# Tuning a nanobody against a Lactiplantibacillus prophage protein

The target is a prophage protein from Lactiplantibacillus: MSKLPQILYFWNEDNELDHSEFFMTDDELPNPLPGNATPVAPTNGLYEPITWDGTTWNGTDKDEWLAAHPVPVPEPSEQDKTNAALMLQIAQNKTAQDQFNAQAMLAIAAQNGGTN

The starting nanobody, numbered sequentially rather than by an antibody scheme: EVQLVESGGGLVQAGGSLRLSCAASGRTSRILSMGWFRQAPGKERTFVARIRVSDDSTYYADSVKGRFTISRDNAKNTVYLQMNSLKPEDTAIYYCAANVWFPGHGAGFYWGQGTQVTVSS

The predicted pose of the binder on its target:
């Protein structure tokens, strides 16, 4: 039977989540538990700072946390802008070359007078 | 979402040494703990070593004390297991393990795929 580890979560002097320790068997767990540890895991939906209140873990409101930790929106670099412009120019030259080649083929066909 | 990749396993003669590495990648906003387990053929997975991330304190199974040393690189989410004076009884698949927290997702426990260590007599 595959056993799941047992995990203790520890808080620091400010009651903030600090680290965990994991144990494979009940015999490895400290008994009694350390005064700054709980087997209660921080649940889904919590955002830092994560603090222990004596009974459960509490976090910051999601929208407040996101406002304080914005995800950077990448701006195109000058290199990216230059590469895009070059690629556009290459595509435009290709189109112009294809149009020129098509006109030349039509002219050759017209010289042959549609003898076929 | 979190991948643990072990390396450094192989075949070695009794009395020899190997060094295992484990790198954590992916959604690793905060690693709370890391360590090593092993599984011998036909046996359950057992604890080998763990390291406390707050102060690098180390903990070992009795069967490996004095022969194995766990350490980590604070900057790289990487843990190491130096294995010395290897015995045939150390033959097993060695698994890295980590407890990782990520904002909004809570804490999760993750295993690596394992690396084979074979100690011939």
């Amino acid at each position: 039977m595959s056993k799941l580890p047992q995990i203790l979560y520890f808080w620091n002097e400010d009651n903030e989540l600090d680290h965990s320790e994991f144990f494979m068997t009940d015999d490895e767990l400290p008994n009694p538990l350390p005064g700054n540890a709980t087997p209660v895991a921080p649940t889904n939906g919590l955002y830092e700072p994560i603090t222990w209140d004596g009974t459960t873990w509490n976090g910051t409101d999601k929208d407040e946390w996101l406002a304080a930790h914005p995800v950077p929106v990448p701006e195109p670099s000058e290199q990216d802008k230059t590469n895009a412009a070059l690629m556009l120019q290459i595509a435009q030259n290709k189109t112009a070359q294809d149009q020129f080649n098509a006109q030349a083929m039509l002219a050759i066909a017209a010289q042959n007078g549609g003898t076929n | 979402e979190v991948q643990l990749v072990e390396s450094g396993g192989g075949l070695v003669q009794a009395g020899g040494s190997l060094r295992l590495s484990c790198a954590a990648s992916g959604r690793t906003s905060r690693i709370l703990s890391m360590g090593w387990f092993r599984q011998a053929p036909g046996k359950e997975r057992t604890f080998v070593a763990r390291i406390r991330v707050s102060d690098d304190s180390t903990y070992y199974a009795d069967s490996v004390k004095g022969r194995f040393t766990i350490s980590r690189d604070n900057a790289k989410n990487t843990v190491y297991l130096q294995m010395n004076s290897l015995k045939p009884e150390d033959t097993a698949i060695y698994y890295c393990a980590a407890n990782v927290w990520f904002p909004g997702h809570g804490a999760g426990f993750y295993w690596g795929q394992g690396t084979q260590v074979t100690v011939s007599s």

All structures and outcomes here are computed predictions, not experimental measurements.

## Trial 1: S33F+A107F

In the binder's CDR1 loop, S33 hydrogen-bonds to target S20 and rests against F22. In CDR3, A107 touches target Y9.

Predicted affinity following S33F+A107F turns out far lower. No reliable pose emerges, so neither new ring can be singled out.

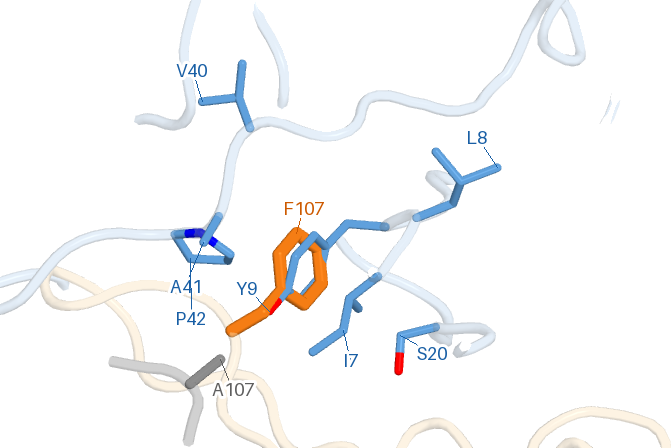
A107F overlaid on the earlier pose near target Y9 and P42, with the old side chain gray, the new one orange and target residues blue. Only one of the repeated predictions is pictured each time, with dashes for its possible hydrogen bonds; the text counts only contacts that most of the models share.

## Trial 2: A97V+G106H

Both positions are in CDR3, where A97 grazes target F22 and G106 skims target P42, T43 and N44.

These swaps are predicted to be highly detrimental, leaving no convincing complex. Such light contacts do not explain the loss, though larger side chains might distort the loop.

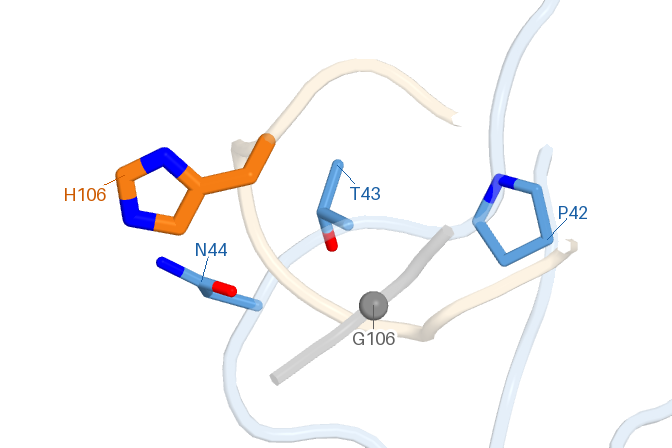
G106H overlaid on the earlier pose beside target P42, T43 and N44.

## Trial 3: L32F+N99D+W101F

CDR1's L32 nestles among target Y9, L17 and H19 and pairs backbones with S20. In CDR3, N99 touches target I7 and hydrogen-bonds to S20, while W101 lies against target P42, L46, E48 and I50.

The trio is expected to impair binding severely. With no dependable pose, the cause stays open.

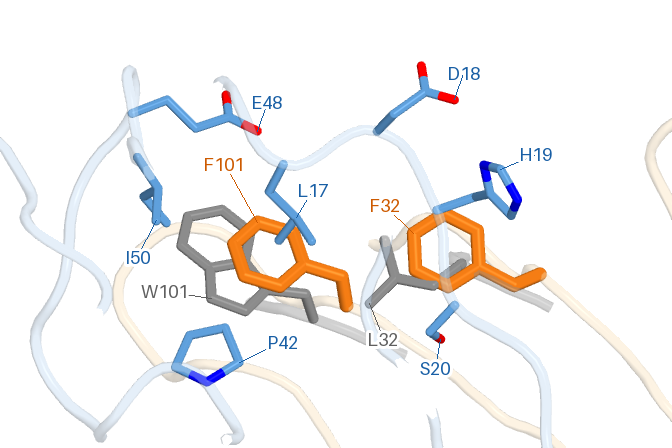
W101F and L32F with target L17, H19, P42 and I50.

## Trial 4: S33N+M34I

Within CDR1, S33 hydrogen-bonds to target S20, and M34 only brushes target F22.

The computed verdict is a loss. N33 bonds to the backbone of target S20, and I34 remains peripheral. Despite some new contacts elsewhere, binder L32 loses its backbone bond to target S20, which may be the cost.

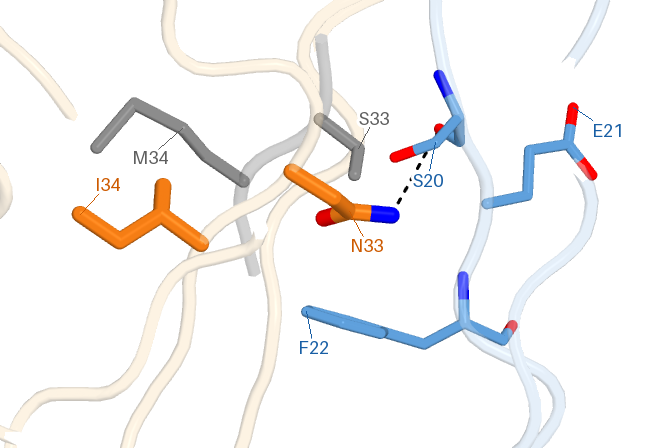
S33N and M34I beside target S20, E21 and F22.

## Trial 5: R30K+S54D+A97G

CDR1's R30 hydrogen-bonds to the backbone of target L17 and D18. CDR2's S54 touches target H19, and CDR3's A97 grazes target F22.

Modelled affinity comes out about the same, so the starting design stays. K30 keeps only the bond to L17, and G97 makes no steady contact. D54 gains a hydrogen bond to target H19 but brings its negative charge near target D18, so gains and losses may cancel.

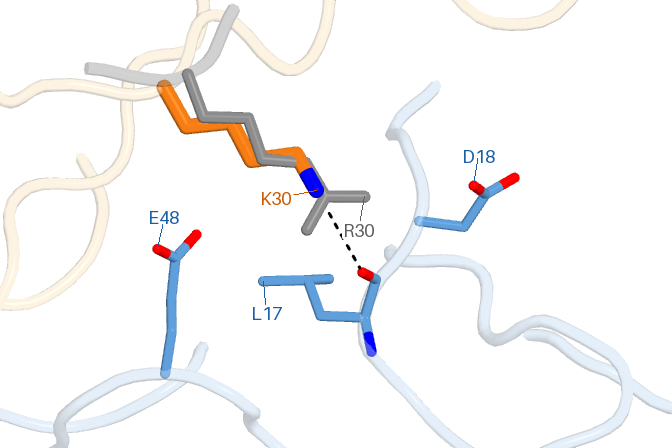
R30K with target L17, D18 and E48.

## Trial 6: S33R+F109P

Binder S33 contacts target S20 and F22, while F109 in CDR3 covers target P5, I7 and F22.

This pair is predicted to be very harmful to binding, and no trustworthy pose results. Proline removes an aromatic ring from a hydrophobic patch and arginine adds a charge nearby, so either could be responsible.

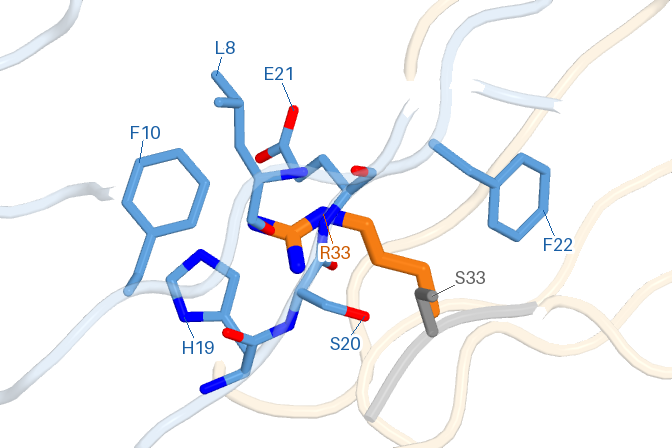
S33R overlaid on the earlier pose near target S20, E21 and F22.

## Trial 7: L32Y+N99W+G106E

Binder L32 sits against target Y9, L17, H19 and S20. N99 meets target I7 and S20, and G106 skims the target's P42 to N44 loop.

As modelled, these swaps weaken binding greatly. All three add bulk, so crowding is plausible, but there is no reliable complex to confirm it.

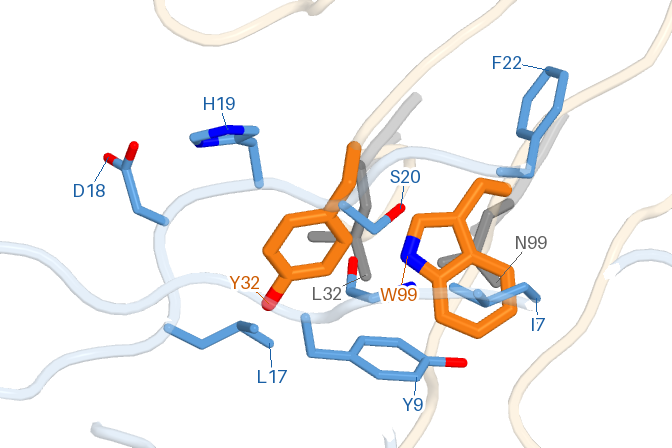
L32Y and N99W overlaid on the earlier pose near target I7, Y9, L17 and S20.

## Trial 8: W101F+H105S

In CDR3, W101 lies against target P42, L46, E48 and I50, while H105 just reaches target N44.

The computed verdict is a gain, and both swaps carry forward into the best design so far. F101 keeps the same partners, and S105 grazes target N44 and G45. Binder N99 adds a hydrogen bond to target Y9 and A107 pairs backbones with target P42, although binder R50 lets go of target E21, F22 and F23. Smaller side chains may let CDR3 settle closer, but neither swap can take sole credit.

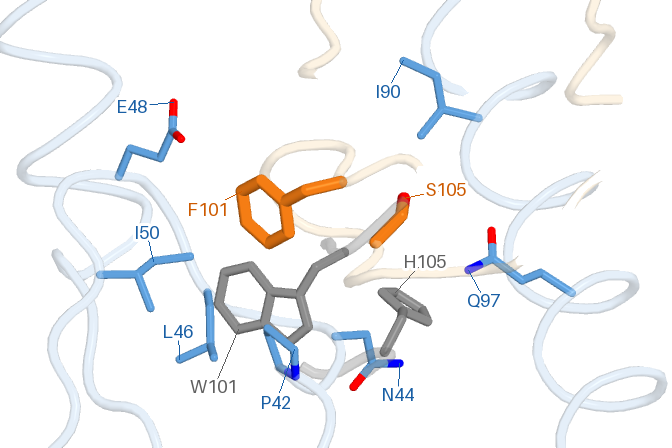
W101F and H105S near target P42, N44, L46 and I50, with the old binder overlaid on the new pose.

## Trial 9: S33F+N99D+G108A

Binder S33 and N99 both hydrogen-bond to target S20, and N99 also engages target I7 and Y9. CDR3's G108 has no steady contact.

Predicted affinity turns out higher, and all three swaps join the best design so far. The pose shifts: F33 spreads across target S20, E21 and F22, D99 keeps the bonds to target Y9 and S20, and A108 still lacks a partner. Binder R50 regains its salt bridge to target E21, and R52 hydrogen-bonds to target H19.

Broader coverage of this target strand may explain the gain. S33F and N99D each appeared in an earlier losing combination, so the accompanying residues evidently matter.

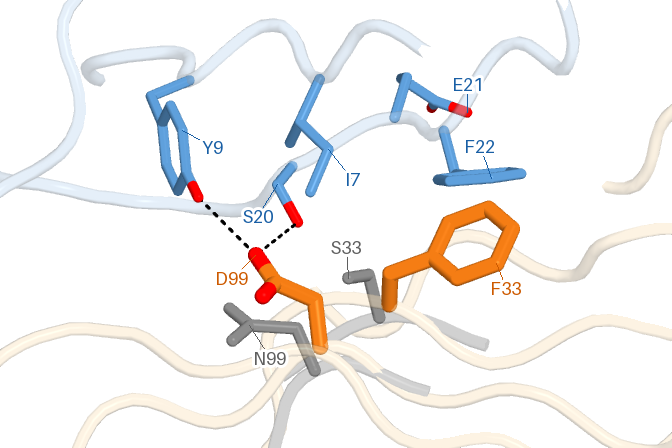
N99D and S33F near target Y9, S20 and F22, with the old binder overlaid on the new pose.

## Trial 10: S29F+L32F+A107F

CDR1's S29 has no steady partner. Binder L32 touches target Y9, L17 and H19, and A107 also leans on target Y9.

The three phenylalanines are predicted to be strongly detrimental, with no credible pose. The rings at 32 and 107 may crowd the space around target Y9.

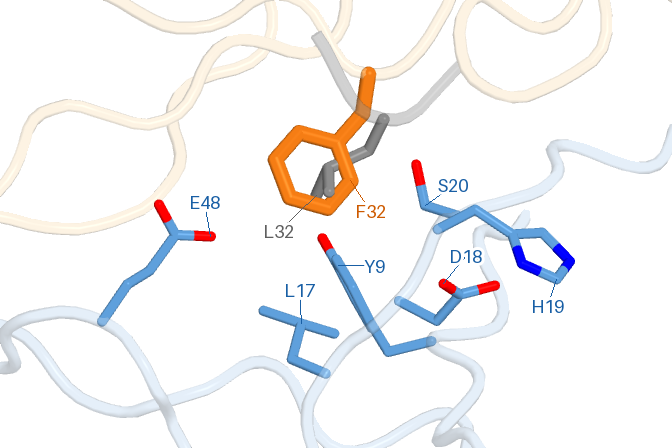
L32F among target Y9, L17, H19 and E48.

## Trial 11: L32F+D56G

Besides its side-chain packing, binder L32 forms a backbone hydrogen bond with target S20. CDR2's D56 makes no lasting contact.

L32F+D56G is expected to impair binding badly. F32 still meets target Y9, L17 and H19, but the pose shifts and the backbone bond disappears, as do CDR2's hydrogen bonds to target D18 and H19. The ring is the likelier culprit, perhaps wedging the backbones apart, although D56G is not tested alone.

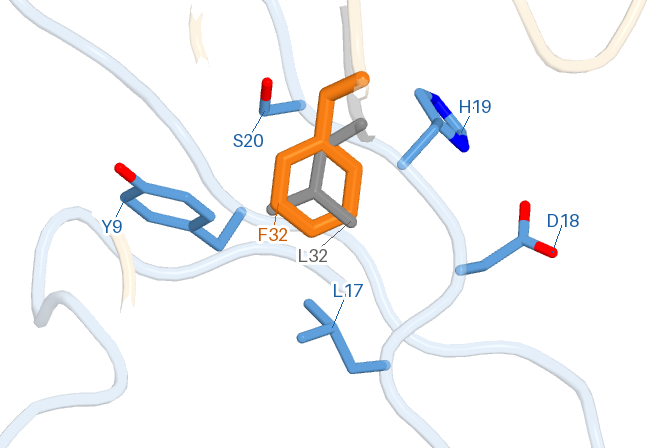
L32F beside target Y9, L17, H19 and S20.

## Trial 12: L32F+D56G+A107F

Binder L32 and A107 share target Y9 as a partner, while D56 has none.

The computed verdict is a large loss, with no dependable pose. Adding a ring at 107 does not rescue the previous pair.

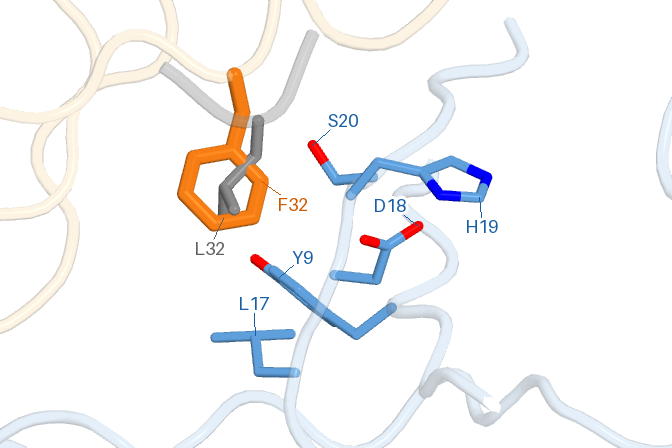
L32F with target Y9 and L17 through S20.

## Trial 13: R30S+D99E+G104N

Binder R30 holds the backbone of target L17 and D18 and now forms a salt bridge with E48. D99 bonds to target Y9 and S20, and CDR3's G104 pairs backbones with target G45 and L46.

Expected affinity falls sharply, and the complex cannot be placed reliably. Serine lacks arginine's reach and charge, glutamate may overshoot, and asparagine may strain a turn suited to glycine.

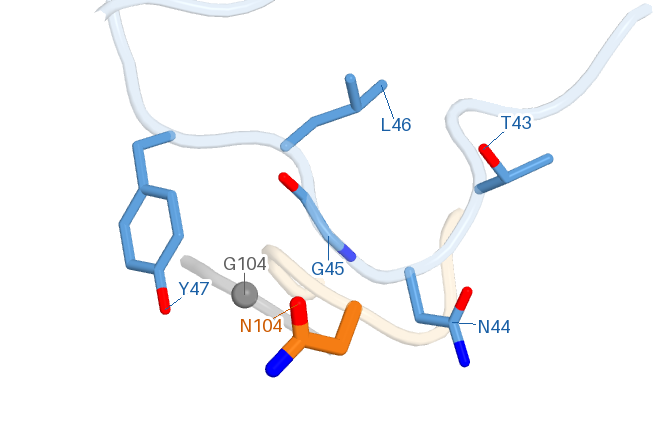
G104N overlaid on the earlier pose near target G45, L46 and Y47.

## Trial 14: L32S+R52K+G104T

Binder L32 packs against target Y9, L17 and H19. R52 bonds to target H19 and salt-bridges E21, while G104 holds the target backbone at G45 and L46.

This set is predicted to be very damaging to binding. No clear pose emerges, but lost hydrophobic packing at 32 and a branched side chain at 104 are plausible causes.

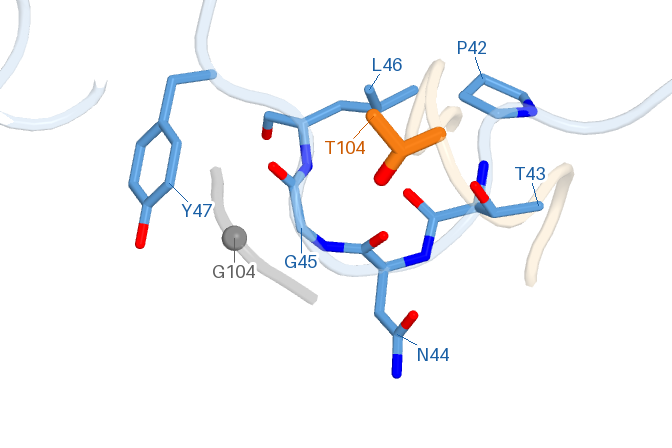
G104T overlaid on the earlier pose near target N44, G45 and L46.

## Trial 15: L32F+A107F

Binder L32 and A107 both touch target Y9, and L32 also pairs backbones with target S20.

The pair is predicted to reduce binding steeply. In a shifted pose, F107 reaches target Y9, L17 and P42, while F32 loses both Y9 and the backbone bond. Binder R30 also loses its bond to target L17. Extra packing apparently cannot make up for a displaced CDR1.

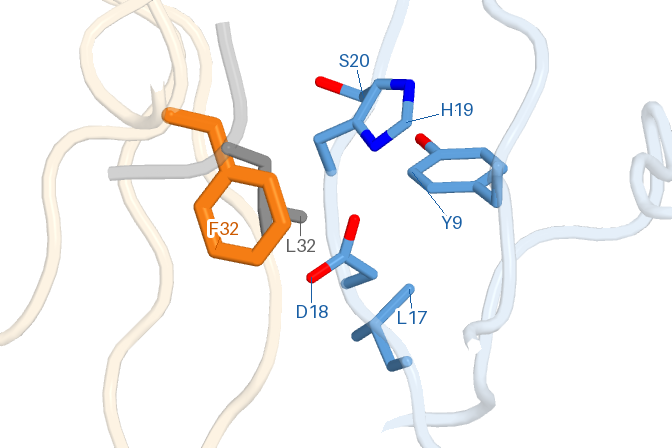
L32F near target Y9, L17, H19 and S20.

## Trial 16: L32S+G104F+F109I

Binder L32 and G104 make backbone bonds to the target's strand and loop respectively, and F109 covers target I7 and F22.

The computed verdict is a heavy loss, without a convincing pose. The swaps may thin the packing at 32 and 109 while forcing a ring into the close approach at 104.

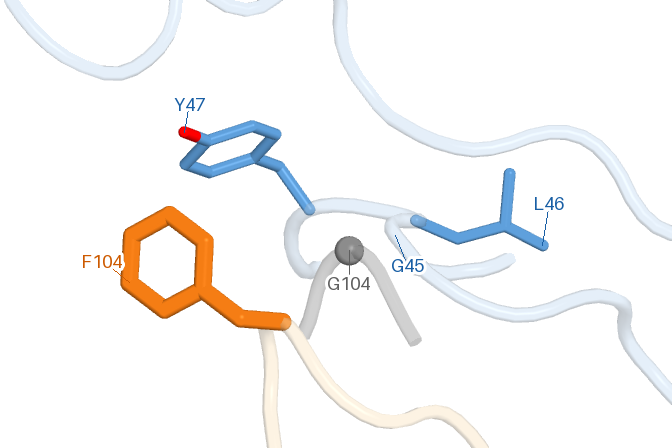
G104F beside target G45, L46 and Y47.

## Trial 17: L32V+F101P

Binder L32 and F101 both touch target L17, and F101 also meets target P42, L46, E48 and I50.

Predicted affinity ends up much lower, and no reliable complex forms. Valine may fall short of leucine's partners, while proline removes the aromatic face and could kink CDR3.

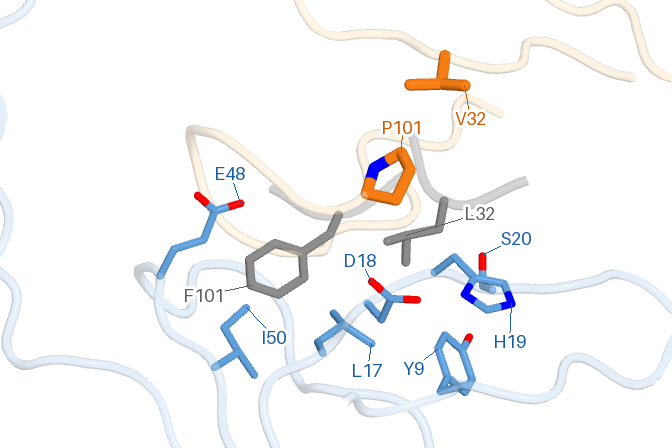
F101P and L32V with target Y9, L17, E48 and I50.

## Trial 18: R30Y+V53S

Binder R30 links the backbone of target L17 and D18 with target E48. CDR2's V53 only brushes target D18 and H19.

These swaps are predicted to be highly detrimental, leaving the pose uncertain. Losing arginine's charge and hydrogen bonds seems the likelier cause, though V53S may contribute.

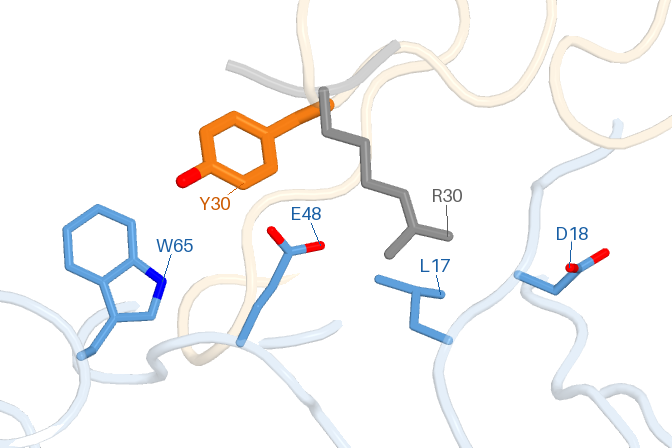
R30Y overlaid on the earlier pose near target L17, D18 and E48.

## What this target wants

The best design overall carries S33F+N99D+W101F+H105S+G108A, from trials 8 and 9. It is predicted to bind far better than the start, with moderate confidence in the modelled interface.

Its sequence: EVQLVESGGGLVQAGGSLRLSCAASGRTSRILFMGWFRQAPGKERTFVARIRVSDDSTYYADSVKGRFTISRDNAKNTVYLQMNSLKPEDTAIYYCAADVFFPGSGAAFYWGQGTQVTVSS

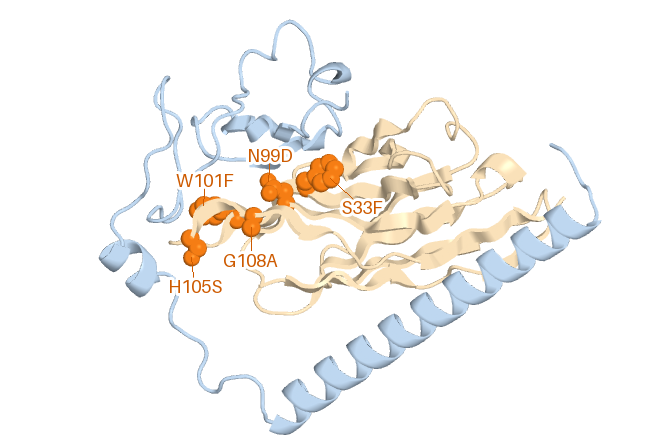
The final complex, with the target pale blue, the binder pale orange and the changed side chains as orange spheres.

The predictions favor a binder that grips two stretches of the target. Along target L17 to F22, they favor arginine at binder position 30, leucine at 32 with its backbone bond to target S20 intact, and arginines at 50 and 52 facing target E21. Phenylalanine at 33 and aspartate at 99, which bonds to target Y9 and S20, do well together alongside A108.

Along target P42 to I50, they favor an aromatic ring at binder position 101, proline at 103 against target Y47 and W65, and glycine at 104 for backbone pairing. Binder F37, F109 and W111 add aromatic cover for the hydrophobic patch formed by target I7, F22 and M24.

The predictions argue against replacing binder L32 or G104, placing a ring at 107, dropping the positive charge at 30, or putting proline at 101 or 109. Every design with such a swap fares far worse, though each carries other swaps too, so these are patterns rather than isolated effects.